Mutating a nanobody against a Micrococcus FHA domain

The surface that this nanobody covered on its target, an FHA domain-containing protein from Micrococcus, combined two kinds of chemistry. Its strands displayed leucine, valine and isoleucine side chains alongside an arginine, while the neighbouring loops were rich in acidic residues.

Target sequence: GRPAAQPTGPALELDGRLLPLDGDDLILGRSAERADLVIPDSSVSREHLRLLTVGSTVTLLDLGSRNGVQVNGRRVEGSTTLRDGDVVTVGQTELLFFGGTGGRP

Starting nanobody sequence: EVQLVESGGGLVQPGRSLTLSCAASGFFDDRDLMGWYRQAPGKQRELVAAIIYDVPVYIDSVRGRFTISRDNAKNSIYLQMNSLRPEDTALYYCARRPPGGTTAERRKYWGQGTQVTVSS

Structure prediction before any mutation:
Amino acid sequence: GRPAAQPTGPALELDGRLLPLDGDDLILGRSAERADLVIPDSSVSREHLRLLTVGSTVTLLDLGSRNGVQVNGRRVEGSTTLRDGDVVTVGQTELLFFGGTGGRP
Amino acid sequence: EVQLVESGGGLVQPGRSLTLSCAASGFFDDRDLMGWYRQAPGKQRELVAAIIYDVPVYIDSVRGRFTISRDNAKNSIYLQMNSLRPEDTALYYCARRPPGGTTAERRKYWGQGTQVTVSS
């Protein structure tokens, strides 16, 4: 297939598919009704984590998820700031974080 | 329905401090995303600082100078702005995004803004 365009803003990648962080406050979770970024994984809470984008900084907040959140294999204690290339694990799903190009719109 | 009223803006010299306040007419708690946005003339409105679950987040240009805080007993949030610079000049808005619901139902509520002007 055609190579994906490099994202200009922050994004997550799931199984090769790009999920742009369109907005400054996004919920990631299993619920199609409640989450902005839907992960179809039974081990993921309905509202699992929140991603806050403030300027160039993306902060991940664990919303009291049952199975927690890992970044680069380490358990997140409440919140953490994401860096380009971080691997976010929720349930059995791994997501790659792209920080964007830095010249973002 | 929650109304948000900002106060504490003004004209100050560079290097000085201001505290902005935002009072809500209704109840909110630590699950609400509360934030301060600013809009300078000719620029888009930008999120400057936010707080949820007592976790503050800031844009890089204000980190270490601005502090967001929340007082649930007074239904208020604050922005302490230290070491003010001319580029901080803007209309500052308080915003609230409630928890839960669909994406459409989590719409932001806005105050009317308070002006901060930093000049010699």

All structures and outcomes here were predicted by computer, and none was tested experimentally. Residues are numbered sequentially along each chain, without an antibody numbering scheme. Each variant was made from the running best, initially the starting design, and compared with it.

1. Tyrosine in place of Ile52 and leucine in place of Tyr58 altered the binder's CDR2. Ile52 had rested against target Arg50, while Tyr58 had grazed target Val54. Binding-wise, the variant was predicted to be impaired. No reliable pose emerged, so contacts could not explain the loss.

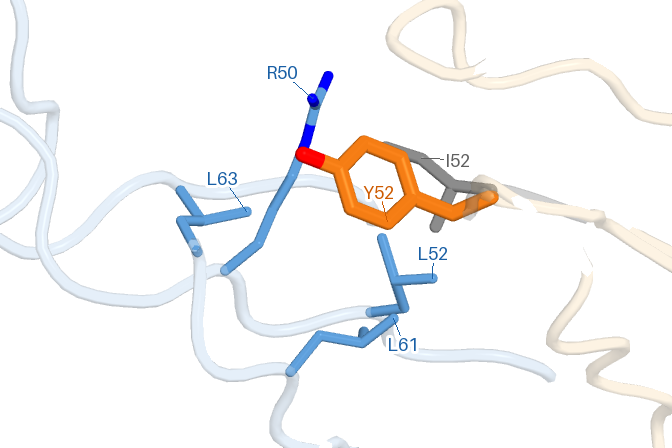
Tyrosine (orange) in place of Ile52 (gray), overlaid on the earlier pose, with target Arg50, Leu52, Leu61 and Leu63 in blue. These views use one predicted model apiece and draw its polar contacts as dashes; a bond that most other predictions lack is treated as absent in the text.

2. Valine in place of Leu33 came with proline in place of Tyr58. In CDR1, Leu33 had lain against target Asp25, Arg50 and Leu52; Tyr58 had only brushed target Val54. Predicted binding with this pair worsened, and the pose was uncertain. Valine's shorter reach or proline's backbone constraint could have been responsible.

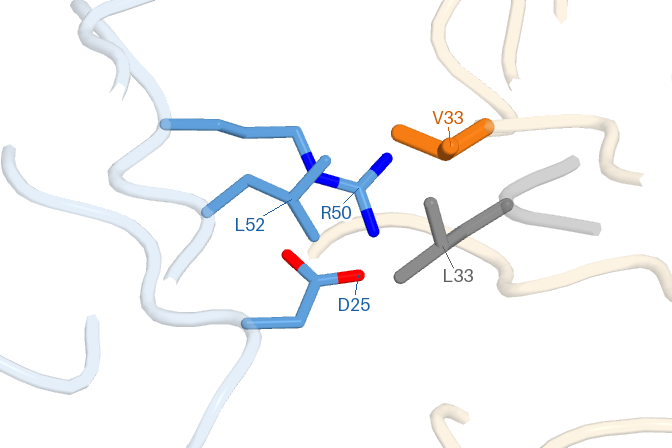
Valine in place of Leu33, with target Asp25, Arg50 and Leu52.

3. Tyrosine in place of Thr102 changed a CDR3 residue that had leaned on target Glu33. The prediction marked this as probably a worse binder. Without a dependable pose, crowding by the ring remained a guess.

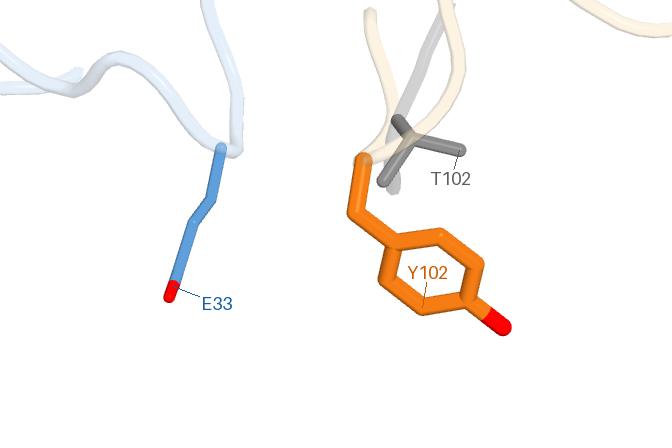
Tyrosine in place of Thr102, with target Glu33.

4. Isoleucine in place of Val57 enlarged a CDR2 side chain that had touched target Thr59. In binding terms, the variant was predicted to be impaired. Its placement was unresolved, though extra bulk on a beta-branched residue may have fitted poorly.

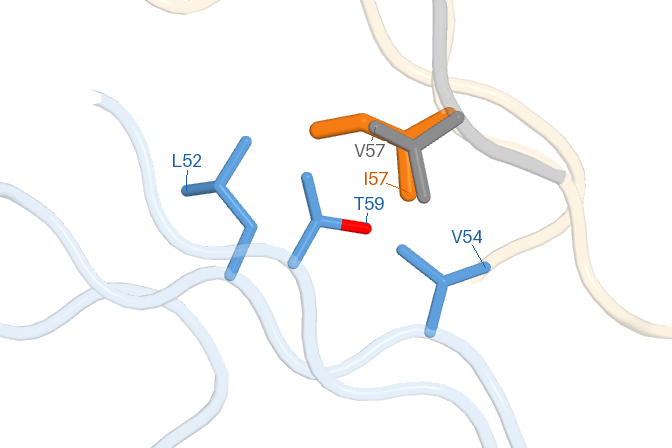
Isoleucine in place of Val57, overlaid on the earlier pose, with target Leu52, Val54 and Thr59.

5. Tyrosine in place of Arg31 accompanied asparagine in place of Val57. The old residues had, respectively, skimmed target Arg50 and rested on target Thr59. Computed binding with these mutations worsened. No trustworthy pose was available to suggest which mattered.

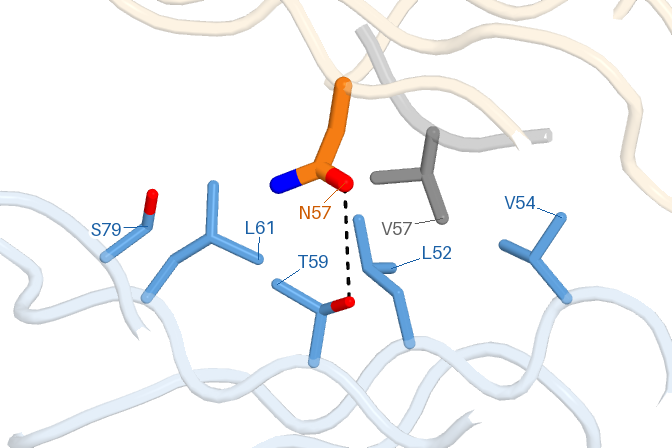
Asparagine in place of Val57, with target Leu52, Val54, Thr59 and Leu61.

6. Leucine in place of Val57 again changed the contact with target Thr59. The prediction read as probably a neutral change, and the starting design remained the running best. Leucine lay against target Leu52 and Val54 instead, and the backbone of binder Arg31 gained a hydrogen bond to target Arg50. The exchange apparently balanced out.

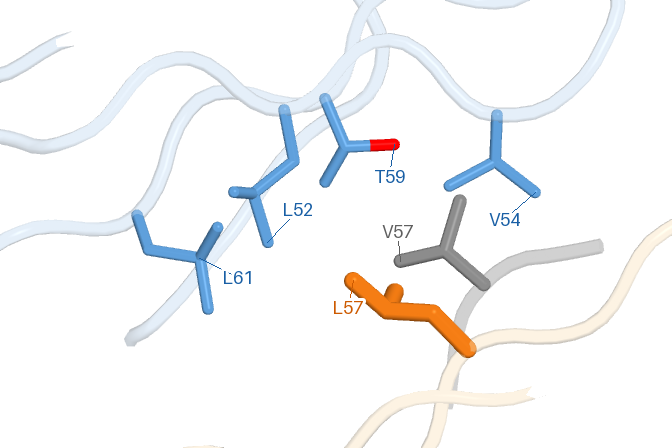
Leucine in place of Val57, with target Leu52, Val54, Thr59 and Leu61.

7. Phenylalanine in place of Pro99 and threonine in place of Gly100 changed CDR3. Pro99 had made no lasting contact, and Gly100 had grazed target Arg34 and Glu47. Binding-wise, the variant was predicted to be improved, and it became the running best. Phe99 settled against target Ile27, Glu47, Arg50 and Leu63, while its backbone and that of binder Gly101 hydrogen-bonded to target Arg34. Binder Arg106 lost contacts with target Ile27 and Asp36. The ring plausibly compensated by covering nonpolar surface, although this pair could not separate the two mutations.

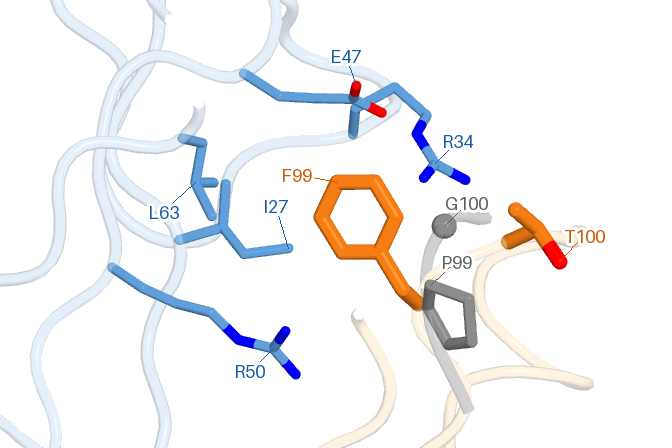
Phenylalanine in place of Pro99 and threonine in place of Gly100, with target Ile27, Arg34, Glu47, Arg50 and Leu63.

8. Phenylalanine in place of Leu33 altered a residue then touching target Asp25 and Leu52. Predicted binding with this mutation improved greatly, and it was carried forward. The ring kept both partners, perhaps filling the space more completely. CDR3 contacts also shifted: binder Thr103 gained a backbone hydrogen bond with target Glu33, and binder Arg106 a salt bridge with target Asp25, while a few others lapsed.

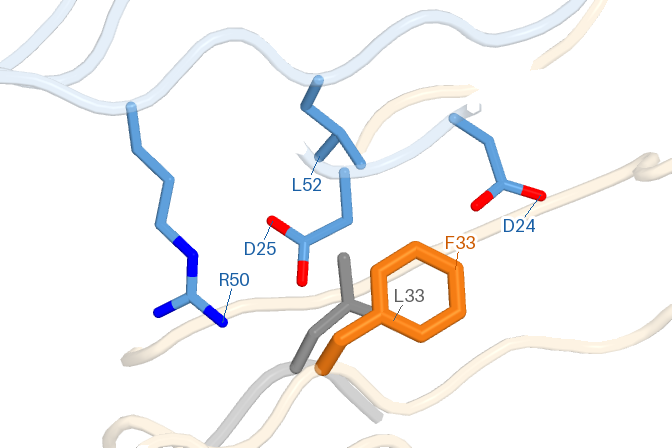
Phenylalanine in place of Leu33, with target Asp24, Asp25, Arg50 and Leu52.

9. Asparagine in place of Phe99 replaced the ring lying on target Ile27, Arg50 and Leu63. The prediction indicated a probably weaker binder. Asparagine hydrogen-bonded to target Arg50, which apparently did not repay the lost packing.

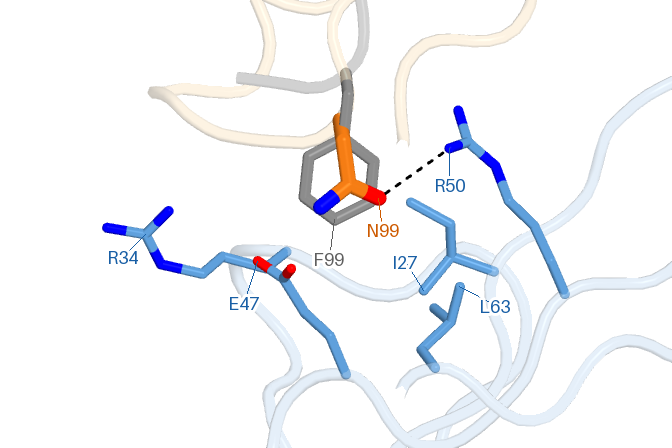
Asparagine in place of Phe99, with target Ile27, Arg50 and Leu63.

10. Isoleucine in place of Phe99 came with serine in place of Arg106. In the running best, Phe99 had covered target Ile27, Arg50 and Leu63, and Arg106 had reached target Ile27 and formed salt bridges with Asp25 and Asp36. As for binding, the variant was predicted to be impaired. Isoleucine retained only target Ile27, and serine made no stable contact. Either loss could have contributed.

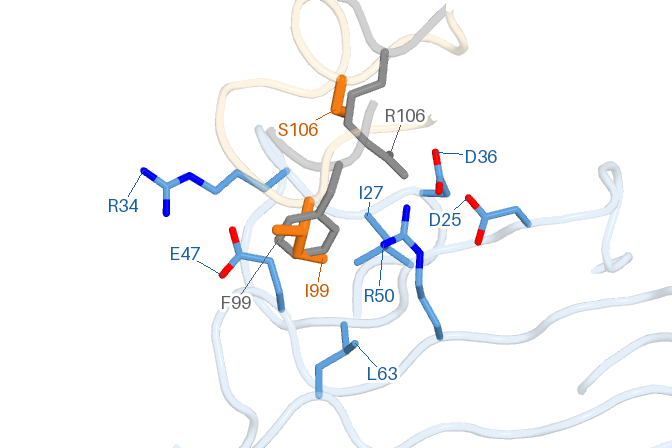
Isoleucine in place of Phe99 and serine in place of Arg106, with target Asp25, Ile27, Asp36, Arg50 and Leu63.

11. Aspartate in place of Tyr53 accompanied valine in place of Thr103. Tyr53 had brushed target Leu63, and Thr103 had hydrogen-bonded to the target backbone at Glu33 and Arg34. Modelled binding with the pair improved, and both entered the running best. Aspartate found no regular partner, while valine kept the backbone bond to target Glu33 and nestled against Arg34 and Ala35. That packing may have helped, but neither mutation was tested alone.

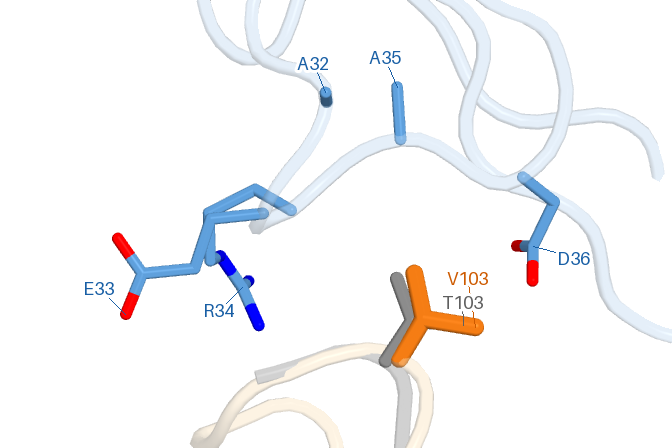
Valine in place of Thr103, with target Glu33, Arg34, Ala35 and Asp36.

12. Lysine in place of Thr100 changed a residue in slight contact with target Arg34. The prediction suggested a probably neutral change, which was not kept. Lysine likewise only skimmed that arginine, consistent with a peripheral position.

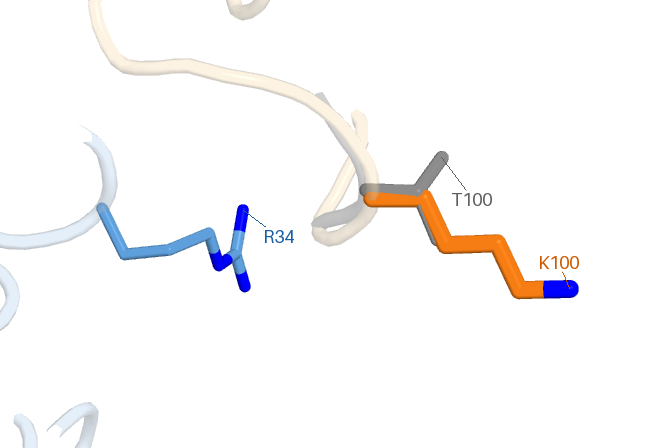
Lysine in place of Thr100, with target Arg34.

13. Tyrosine in place of Asp32 came with asparagine in place of Lys108. Asp32 had grazed target Arg50, and Lys108 had formed a salt bridge with target Asp24. Binding-wise, the variant was predicted to be severely impaired. Neither new residue held a contact, and binder Phe33 lost its packing against target Asp24 and Asp25. Disruption around these aspartates was a plausible cause, though each mutation's share was unknown.

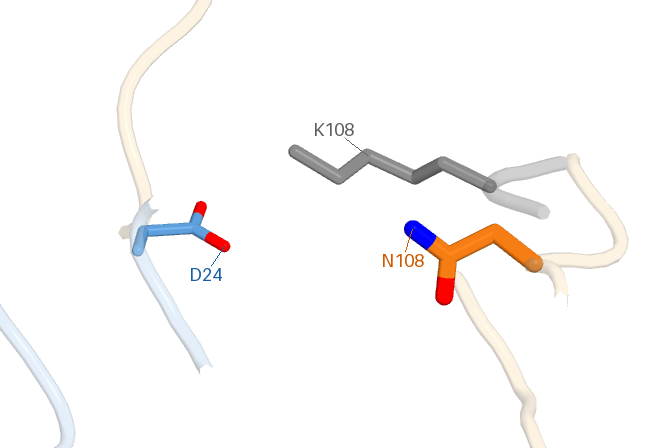
Asparagine in place of Lys108, with target Asp24.

14. Proline in place of Ile52 was paired with glycine in place of Arg97. Ile52 had touched target Arg50, Leu52 and Leu61; Arg97 had formed salt bridges with target Asp25 and Asp36. Predicted binding with both mutations worsened. Proline reached only target Leu52 and glycine held nothing, so lost packing, lost charge pairing or both may have mattered.

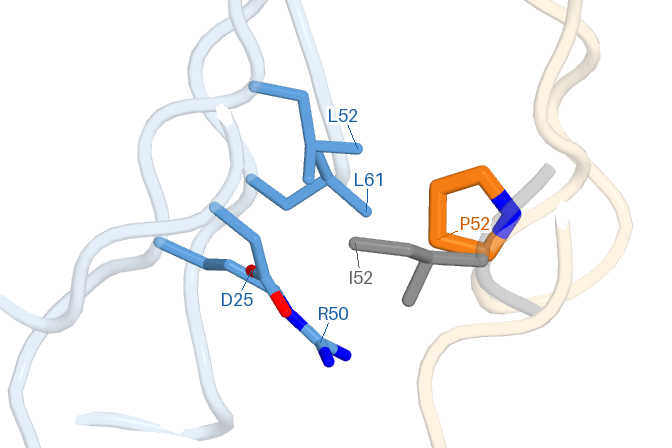
Proline in place of Ile52, with target Asp25, Arg50, Leu52 and Leu61.

15. Isoleucine in place of Phe99, now alone, changed the residue spanning target Ile27, Arg50 and Leu63. The prediction marked this as probably a far worse binder. Isoleucine made only glancing contact with target Ile27, Arg34 and Arg50, and binder Arg106 lost its salt bridge to target Asp25. Hydrophobicity without the ring's reach and flat shape seemed insufficient.

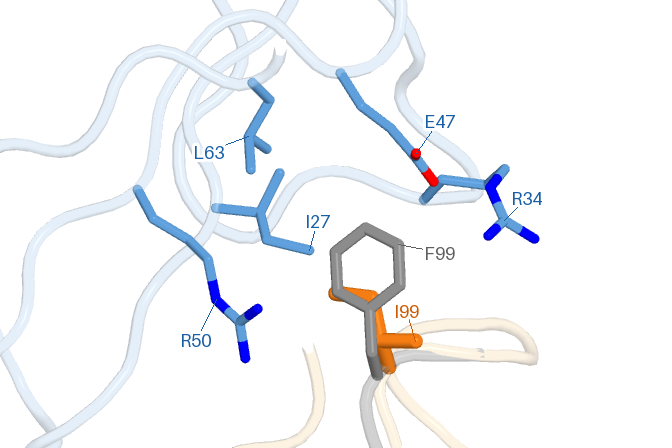
Isoleucine in place of Phe99, with target Ile27, Arg34, Arg50 and Leu63.

16. Leucine in place of Tyr58 accompanied asparagine in place of Val103. Tyr58 had brushed target Val54 and Thr57, while Val103 had rested on target Arg34 and Ala35. In binding terms, the variant was predicted to be essentially unchanged, and the running best stood. Leucine still grazed target Val54. Asparagine preserved the backbone bond to target Glu33 and added a hydrogen bond to target Asp36, possibly offsetting the lost packing.

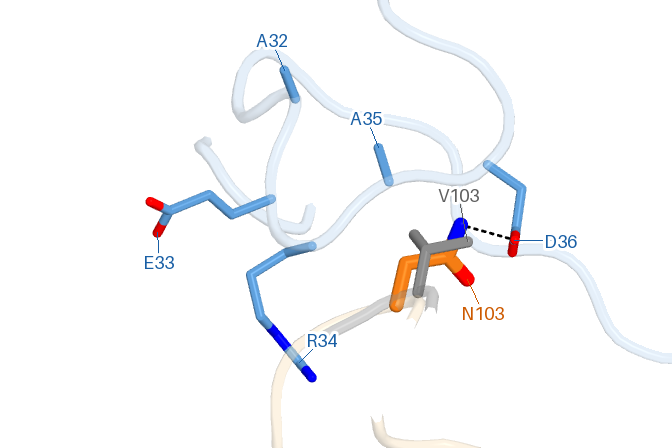
Asparagine in place of Val103, with target Glu33, Arg34, Ala35 and Asp36.

17. Arginine in place of Phe99 put a charge where the ring had met target Ile27, Arg50 and Leu63. Computed binding with arginine worsened. It touched target Ile27 and formed a salt bridge with target Glu47, but sat near the target's positive Arg50. Repulsion and reduced packing probably outweighed the new bridge.

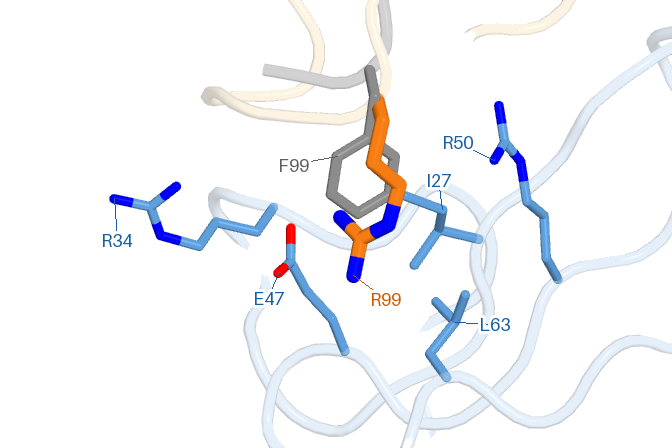
Arginine in place of Phe99, with target Ile27, Glu47, Arg50 and Leu63.

18. Serine in place of Val57 changed a residue by then touching target Leu52, Val54, Thr57 and Thr59. The prediction indicated a probably better binder, which became the running best. Serine touched only target Val54, and binder Arg97 regained packing against target Asp25. The contacts did not readily explain the gain, though a smaller side chain may have eased the fit.

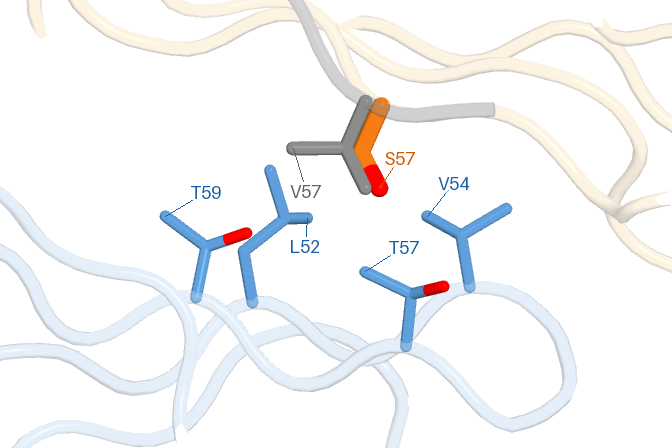
Serine in place of Val57, with target Leu52, Val54, Thr57 and Thr59.

The best design overall was variant 18, carrying Phe33, Asp53, Ser57, Phe99, Thr100 and Val103. It was predicted to bind far better than the start, with a confidently modelled interface.

Final sequence: EVQLVESGGGLVQPGRSLTLSCAASGFFDDRDFMGWYRQAPGKQRELVAAIIDDVPSYIDSVRGRFTISRDNAKNSIYLQMNSLRPEDTALYYCARRPFTGTVAERRKYWGQGTQVTVSS

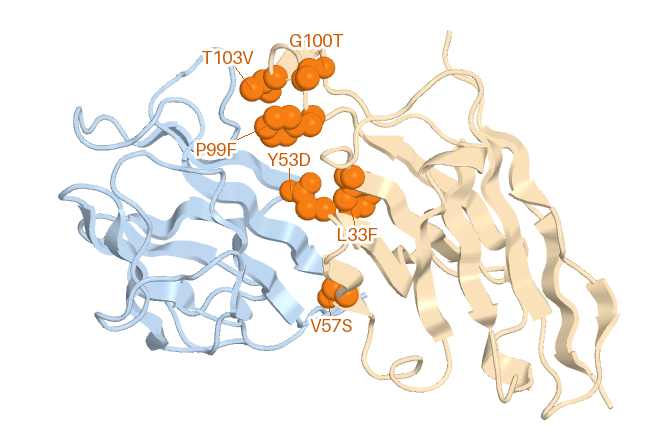
The final complex, with the target pale blue, the binder pale orange and side chains differing from the start as orange spheres.

Against this target, the predictions favored two aromatic anchors: binder Phe33 on target Asp24, Asp25 and Leu52, and binder Phe99 across target Ile27, Arg50 and Leu63. The binder's aliphatic Leu47, Ile52, Val55 and Ile59 covered the target's strand surface around Leu52, Val54 and Leu61. Positive side chains at binder positions 97, 106 and 108 matched target Asp24, Asp25 and Asp36, although each was only ever removed alongside another mutation.

The predictions also favored a small serine at binder position 57, and allowed more freedom at 100 and at 103, where the backbone bond survived each substitution. They argued against isoleucine at 57, tyrosine at 102, stripping the positive charges that faced the aspartates, and exchanging the ring at 99 for an aliphatic, polar or charged side chain, even one offering a new hydrogen bond or salt bridge.